The target is the sulfur carrier protein CysO: MAKVRLAPVLRSFAGGSKIVNAQGDTLGALLTNLYQSYPSLKEQIQPEQELSRFVNVYVDDQDVRYLQGLETPVSESATVTLLPAMAGGR

The starting design is a 64-residue minibinder: SLTPEERDALEFWLFHAKLAGPMLKEHAETGDPDIATEEEIRESIEIVRSARDAFLEALRRRNQ

Predicted complex (target, then binder):
Amino acid sequence: MAKVRLAPVLRSFAGGSKIVNAQGDTLGALLTNLYQSYPSLKEQIQPEQELSRFVNVYVDDQDVRYLQGLETPVSESATVTLLPAMAGGR
Amino acid sequence: SLTPEERDALEFWLFHAKLAGPMLKEHAETGDPDIATEEEIRESIEIVRSARDAFLEALRRRNQ
């Protein structure tokens, strides 16, 4: 299972957890698995088919927008980081 | 009515405020640092403030 690291403002949507485990070979599958455990995270991160434009997702310190998005491969040793986008960020 | 730029900035501010609310409320009610450290709380408040300022700046540009 990969580790999912949550920014402080997201922890309340995952029972206060800073790091949770999720399973999936791609980011999309992993996030779907994550939402089964924490449905309220889905509303913040991916309310529709695509990732919210207000959330940044990293796989091992690489922004998935510059990779394959939801199709980005995720290994069992990977760390996925969920962060809100910063003001002035693009 | 808001311009698309102003609407985007407003949605950005509302998004951050909505995320920070539960964390801030739990912190205020418990005083427990386990959900977030004081530094993390301060950083989260700064993000919300920055988002608000971006919206206000977009409004100021309209008046020019």
């Amino acid at each position: 299972m990969a580790k999912v690291r949550l920014a402080p403002v997201l922890r309340s949507f995952a029972g206060g957890s800073k790091i949770v485990n999720a399973q999936g070979d791609t980011l999309g599958a992993l996030l779907t698995n994550l939402y089964q455990s924490y449905p309220s995270l889905k509303e913040q991160i991916q309310p529709e088919q695509e990732l919210s434009r207000f959330v940044n997702v990293y796989v091992d310190d690489q922004d998935v927008r510059y990779l394959q998005g939801l199709e980005t491969p995720v290994s069992e040793s990977a760390t996925v980081t969920l962060l809100p986008a910063m003001a002035g960020g693009r | 009515s808001l311009t698309p730029e102003e609407r985007d900035a407003l949605e950005f501010w509302l998004f951050h405020a909505k995320l920070a609310g539960p964390m801030l409320k739990e912190h205020a009610e418990t005083g427990d640092p386990d959900i977030a450290t004081e530094e993390e709380i301060r950083e989260s408040i700064e993000i919300v403030r920055s988002a608000r300022d971006a919206f206000l700046e977009a409004l100021r540009r309209r008046n020019q």

The binder's first helix lies across a site that includes the target's helical stretch from Pro8 to Phe13, Gln44, Arg53 to Val55, and the tail from Pro84 to Ala87. Its second helix and the connecting loop also reach the site. All structures and binding effects here are computed, and experiments might show something different. Each swap is made in, and compared with, the best design so far, called the reference.

## Leu19Tyr

The binder's Leu19, on the first helix, nestles among target Val9, Leu10, Phe13 and Gln44. Introducing tyrosine here is a large setback for predicted binding. No reliable bound arrangement emerges, so I can only infer that the longer, hydroxyl-tipped ring does not fit this mostly nonpolar spot.

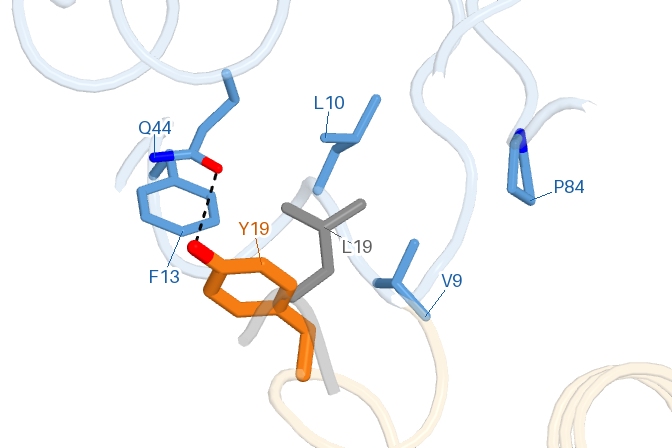
Leu19Tyr, with the old side chain in gray, the new in orange, and target Val9, Leu10, Phe13, Gln44 and Pro84 in blue. In every panel, a dashed line is a polar contact in that particular model; the text goes by what most predictions agree on, which may be fewer bonds.

## Glu40Gln

On the binder's second helix, Glu40 rests against target Pro8 and forms a salt bridge with Arg11. The computed verdict on glutamine is that it destabilizes binding. The Pro8 contact survives, but the salt bridge goes, as does binder Lys18's hydrogen bond to target Gln44. Since the shape hardly changes, the missing charge is the likely cause.

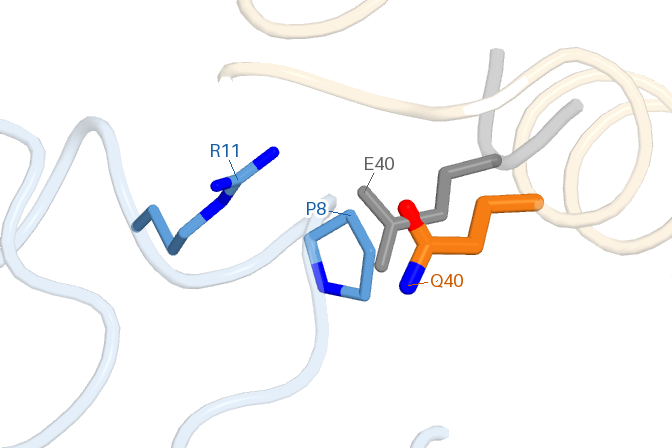
Glu40Gln beside target Pro8 and Arg11.

## His16Ala

His16, on the binder's first helix, touches target Pro84 and hydrogen-bonds to the backbone of Ala85. The alanine variant is expected to bind about as well as the reference. Alanine makes no lasting contact, which suggests that the histidine's interactions bring little net benefit.

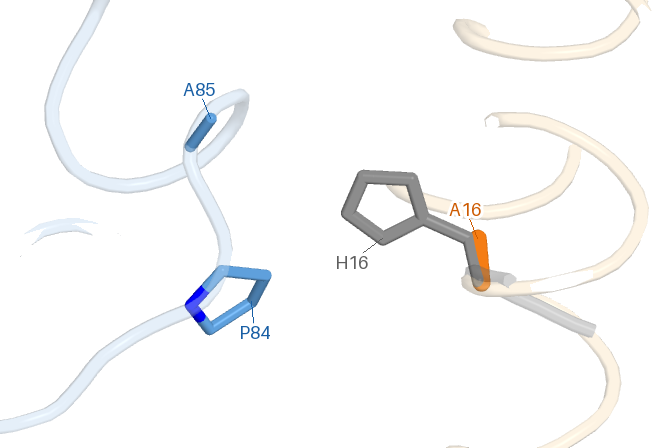
His16Ala beside target Pro84 and Ala85.

## Ile41Val

Ile41, on the binder's second helix, has no persistent contact with CysO. Compared with the reference, the design carrying valine shows essentially no change in predicted affinity. Valine also stays clear of the target, and the helix apparently tolerates one carbon fewer.

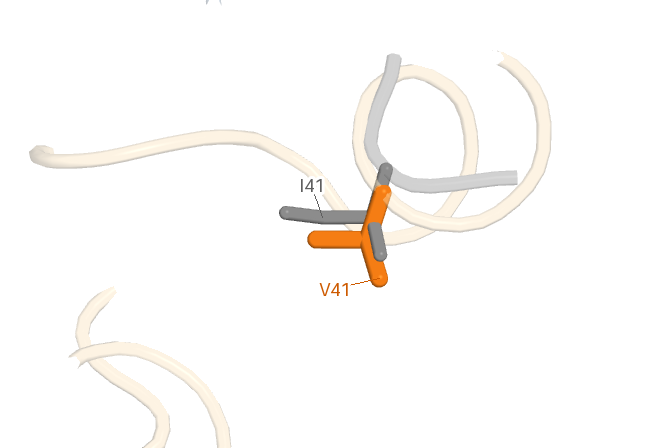
Ile41Val, with no target residue near enough to draw.

## Lys18Arg

The binder's Lys18 reaches from the first helix to hydrogen-bond with target Gln44. Putting arginine in its place is neutral for modelled binding. Arginine makes the same bond, so either long, positive donor seems to serve.

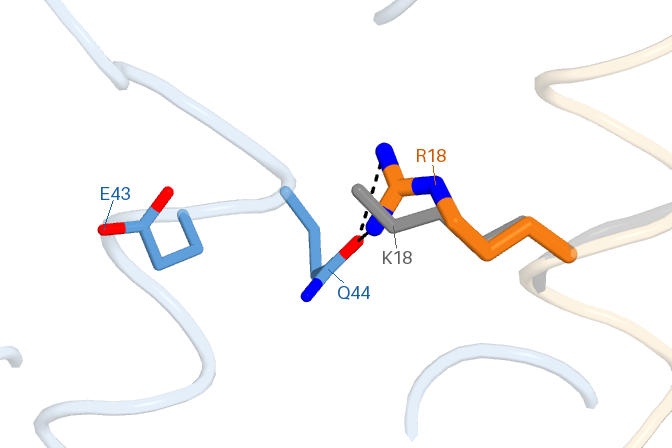
Lys18Arg near target Glu43 and Gln44.

## Ala20Pro

Ala20, within the binder's first helix, only grazes target Val9. A swap to proline is computed to destabilize binding. The binder can no longer be placed with confidence. Proline lacks the backbone NH that helical hydrogen bonding uses, and it may distort the helix right next to Leu19.

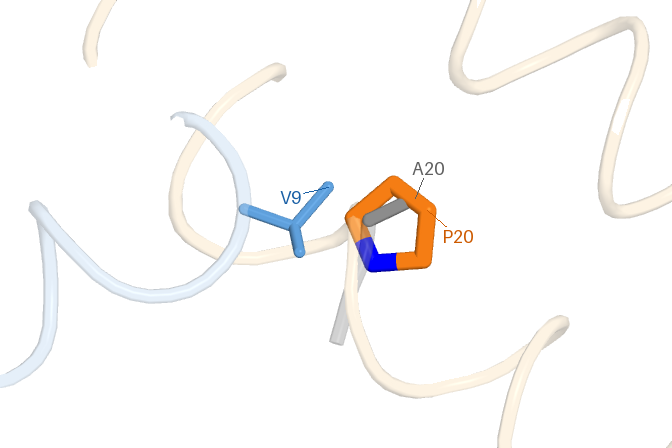
Ala20Pro beside target Val9.

## Met23Ala

Further along that helix, binder Met23 lies against target Pro8 and Val9. Cutting it back to alanine is predicted to leave the design far less able to bind. There is no trustworthy complex to inspect, but a methyl group is probably too short to cover this hydrophobic patch.

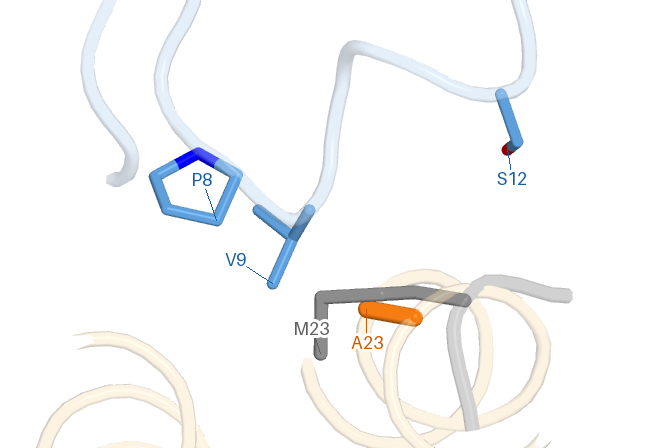
Met23Ala with target Pro8, Val9 and Ser12.

## Pro22Asn

Pro22, in the binder's first helix, just brushes target Ser12 and Phe13. Against the reference, the asparagine design shows about the same computed affinity. Asn22 hydrogen-bonds to Ser12, and binder Phe12 and Glu26 pick up contacts, while Phe15, Lys18 and Leu19 give some up. The gains and losses may simply cancel.

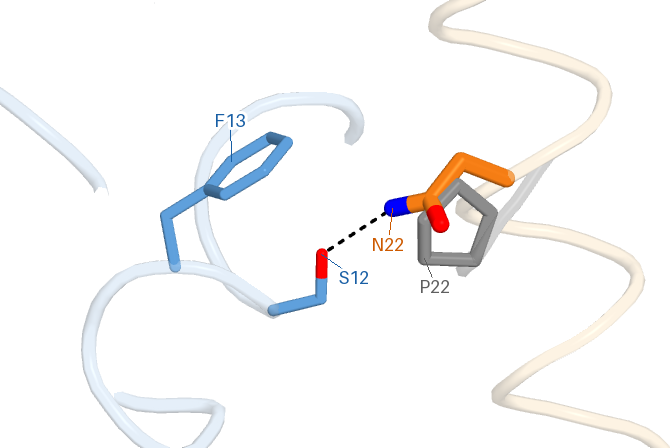
Pro22Asn beside target Ser12 and Phe13.

## Ala51Gln

Ala51, on the binder's second helix, makes no sustained contact with the target. Introduced here, glutamine improves predicted binding. It lies against target Met86 and hydrogen-bonds to the Ala87 backbone, so its reach and its amide probably help secure the tail. Elsewhere, binder Leu19 meets target Pro84, and binder Glu26 bonds to target Ser12. This design becomes the reference.

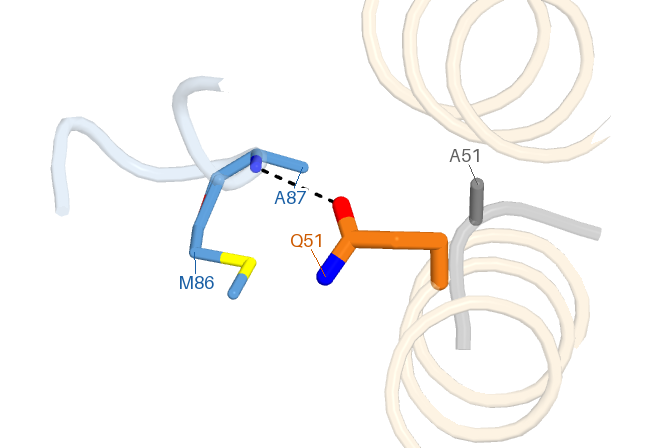
Ala51Gln beside target Met86 and Ala87.

## Phe12Gln

From the first helix, binder Phe12 spans target Phe54, Ala85, Met86 and Ala87. The modelled effect of glutamine is to destabilize the complex. Gln12 keeps only Phe54, and binder Gln51 shifts its packing from Met86 to Ala87. A broad ring seems better suited to bridging Phe54 and the tail.

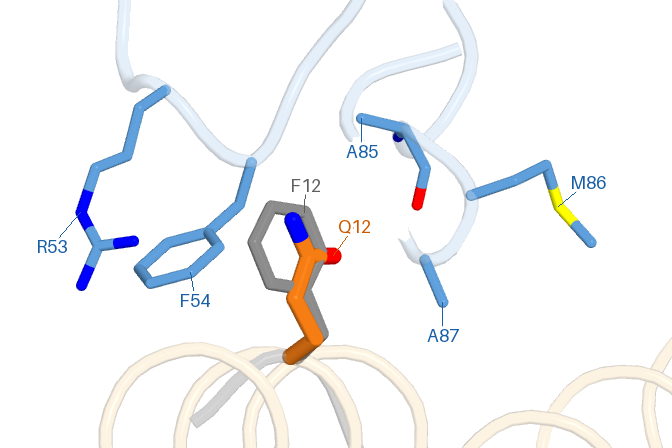
Phe12Gln with target Arg53, Phe54, Ala85, Met86 and Ala87.

## Ile47Leu

Ile47, on the binder's second helix, leans on target Met86. The leucine variant is expected to be about as able to bind as the reference. It keeps that contact, though binder Leu19 loses target Pro84. Either branching pattern apparently supplies enough nonpolar surface.

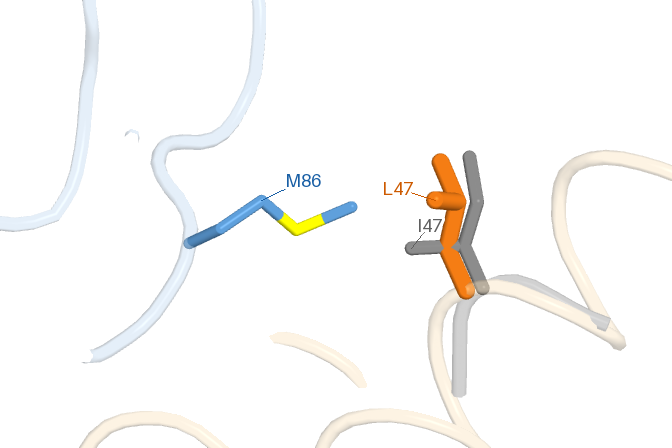
Ile47Leu beside target Met86.

## Leu19Phe

In the reference, binder Leu19 touches target Val9, Leu10, Phe13, Gln44 and Pro84. With phenylalanine there, the design shows a large loss of predicted affinity. The ring misses Leu10 and Pro84, while binder Phe15 and Lys18 lose target Val55 and Gln44, respectively. Since tyrosine also fares badly, aromatic bulk is a likelier problem than the hydroxyl.

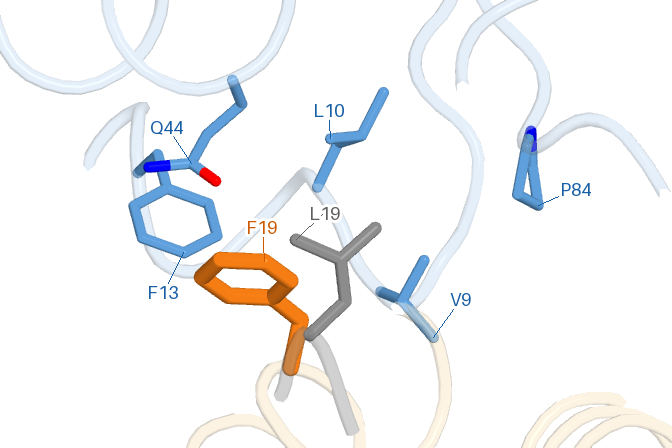
Leu19Phe among target Val9, Leu10, Phe13, Gln44 and Pro84.

## Phe15Leu

One helical turn before Leu19, binder Phe15 presses against target Phe54 and Val55. Leucine in its place is a major setback for computed binding. It retains only Phe54. Binder Lys18 and Leu19 both lose target Gln44, and Leu19 also loses Leu10, suggesting that the ring helps seat this whole stretch of helix.

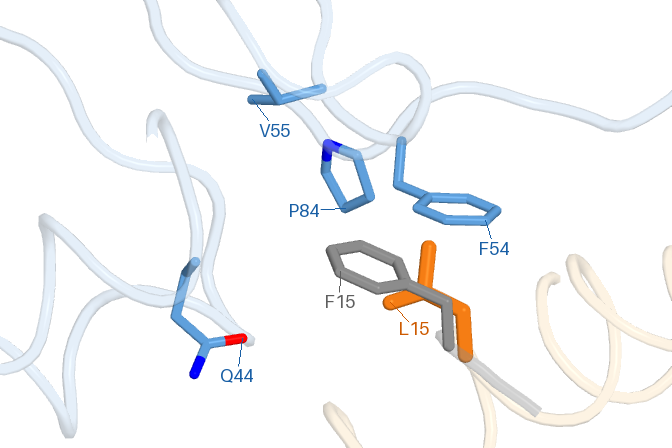
Phe15Leu with target Gln44, Phe54, Val55 and Pro84.

## Asp8Phe

Early in the binder's first helix, Asp8 forms a salt bridge with target Arg53. The prediction for phenylalanine is strongly destabilized binding. The ring lies against Arg53, but a bulky nonpolar group is presumably a poor substitute for a polar partner to that charge.

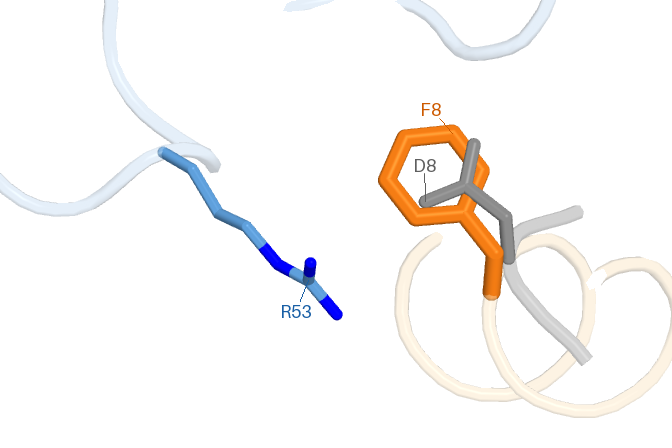
Asp8Phe beside target Arg53.

## Glu26Leu

Late in the first helix, binder Glu26 hydrogen-bonds to target Ser12. The leucine variant is predicted to be far better able to bind. Leu26 now rests against Ser12, and binder Pro22 settles onto target Phe13. Leucine may extend the nonpolar face while avoiding the cost of partly burying a carboxylate. This design, which retains Gln51, becomes the reference.

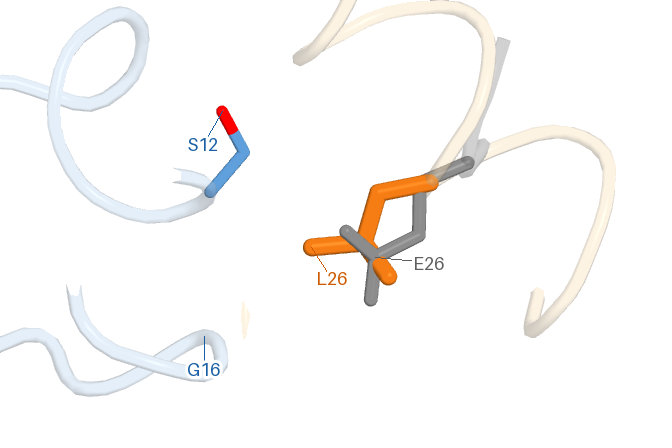
Glu26Leu near target Ser12 and Gly16.

## Gln51Leu

Binder Gln51 contacts target Met86 and bonds to the backbone of Ala87. Relative to the reference, the design carrying leucine loses modelled affinity. Leu51 touches Ala87 but gives up Met86 and the hydrogen bond, which probably explains the drop. A new backbone hydrogen bond from binder Asp34 to target Lys18 does not make up for it.

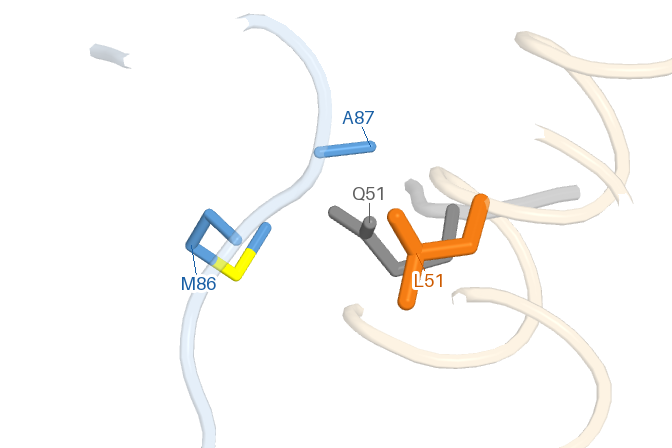
Gln51Leu beside target Met86 and Ala87.

## Glu40Trp

Binder Glu40 still sits against target Pro8 and pairs with Arg11. Introducing tryptophan sets predicted binding back severely. No convincing bound structure results. As with glutamine, the charge is gone, and the large indole may also crowd the target's helix.

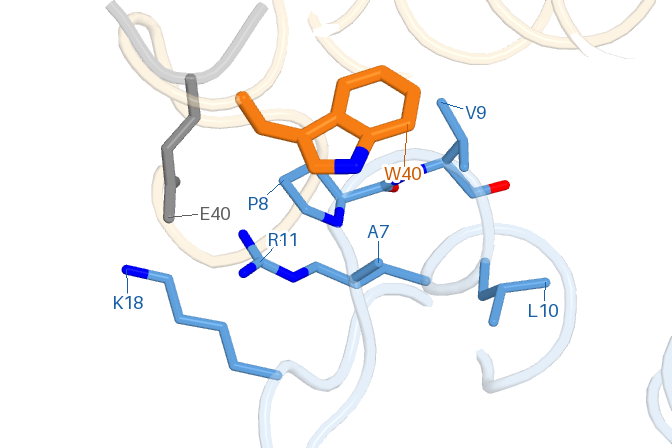
Glu40Trp laid onto the earlier design's pose, with target Ala7 to Arg11 and Lys18.

## Asp8Ser

Binder Asp8, the salt-bridge partner of target Arg53, now becomes serine. The computed verdict is neutral for binding. Ser8 hydrogen-bonds to Arg53, which still has binder Glu11 as an acidic partner. The phenylalanine result therefore probably reflects bulk or lost polarity more than lost charge.

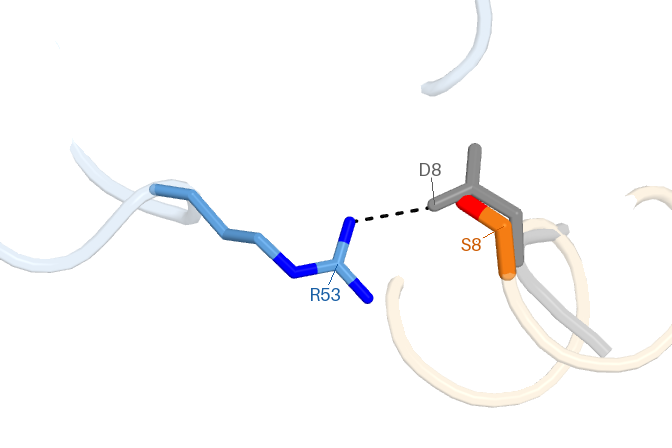
Asp8Ser beside target Arg53.

## Gln51Val

Valine replaces binder Gln51, which engages target Met86 and the Ala87 backbone. This variant is expected to be less able to bind. Valine scarcely reaches either residue, and its side chain cannot hydrogen-bond. Together with alanine and leucine, it suggests that this position benefits from both length and a polar tip.

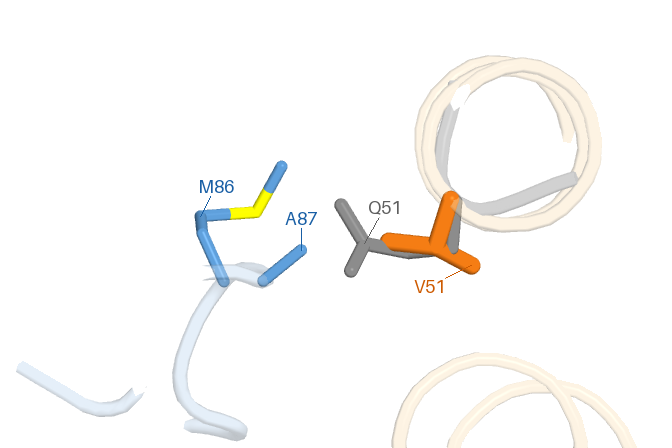
Gln51Val beside target Met86 and Ala87.

## The final design and what CysO wants

The best design carries Glu26Leu + Ala51Gln and is predicted to bind far better than the start: SLTPEERDALEFWLFHAKLAGPMLKLHAETGDPDIATEEEIRESIEIVRSQRDAFLEALRRRNQ

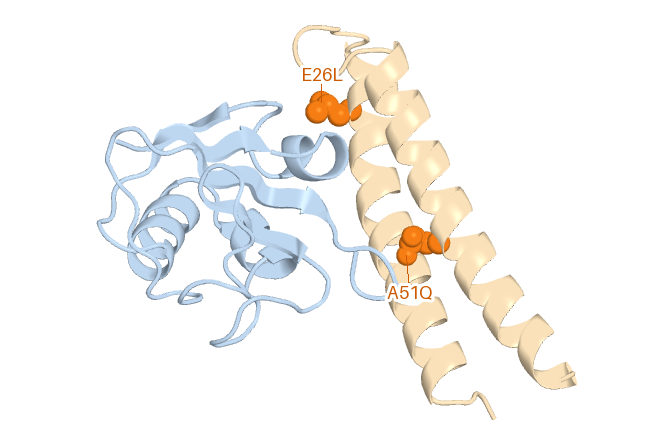
The final complex, with the target in pale blue, the binder in pale orange, and the Leu26 and Gln51 side chains as orange spheres.

The predictions favor a closely fitted hydrophobic face on the binder's first helix. That means aromatic rings at 12 and 15 against target Phe54 and its surroundings, leucine at 19 among target Val9, Leu10 and Phe13, and a long nonpolar side chain at 23 over target Pro8 and Val9. At 26, beside target Ser12, leucine is much preferred to glutamate, even at the price of a hydrogen bond.

Around that face, they favor an acid at binder position 40 for target Arg11, glutamine at 51 to reach the backbone of the target's tail, and a small polar residue at 8 for target Arg53. Binder positions 16, 18, 22, 41 and 47 each tolerate the one alternative tried, without gain.

In the binder, the predictions argue against aromatic bulk at 8, 19 or 40, removing the rings at 12 or 15, cutting Met23 short, neutralizing Glu40, placing proline at 20, and using a purely aliphatic side chain at 51.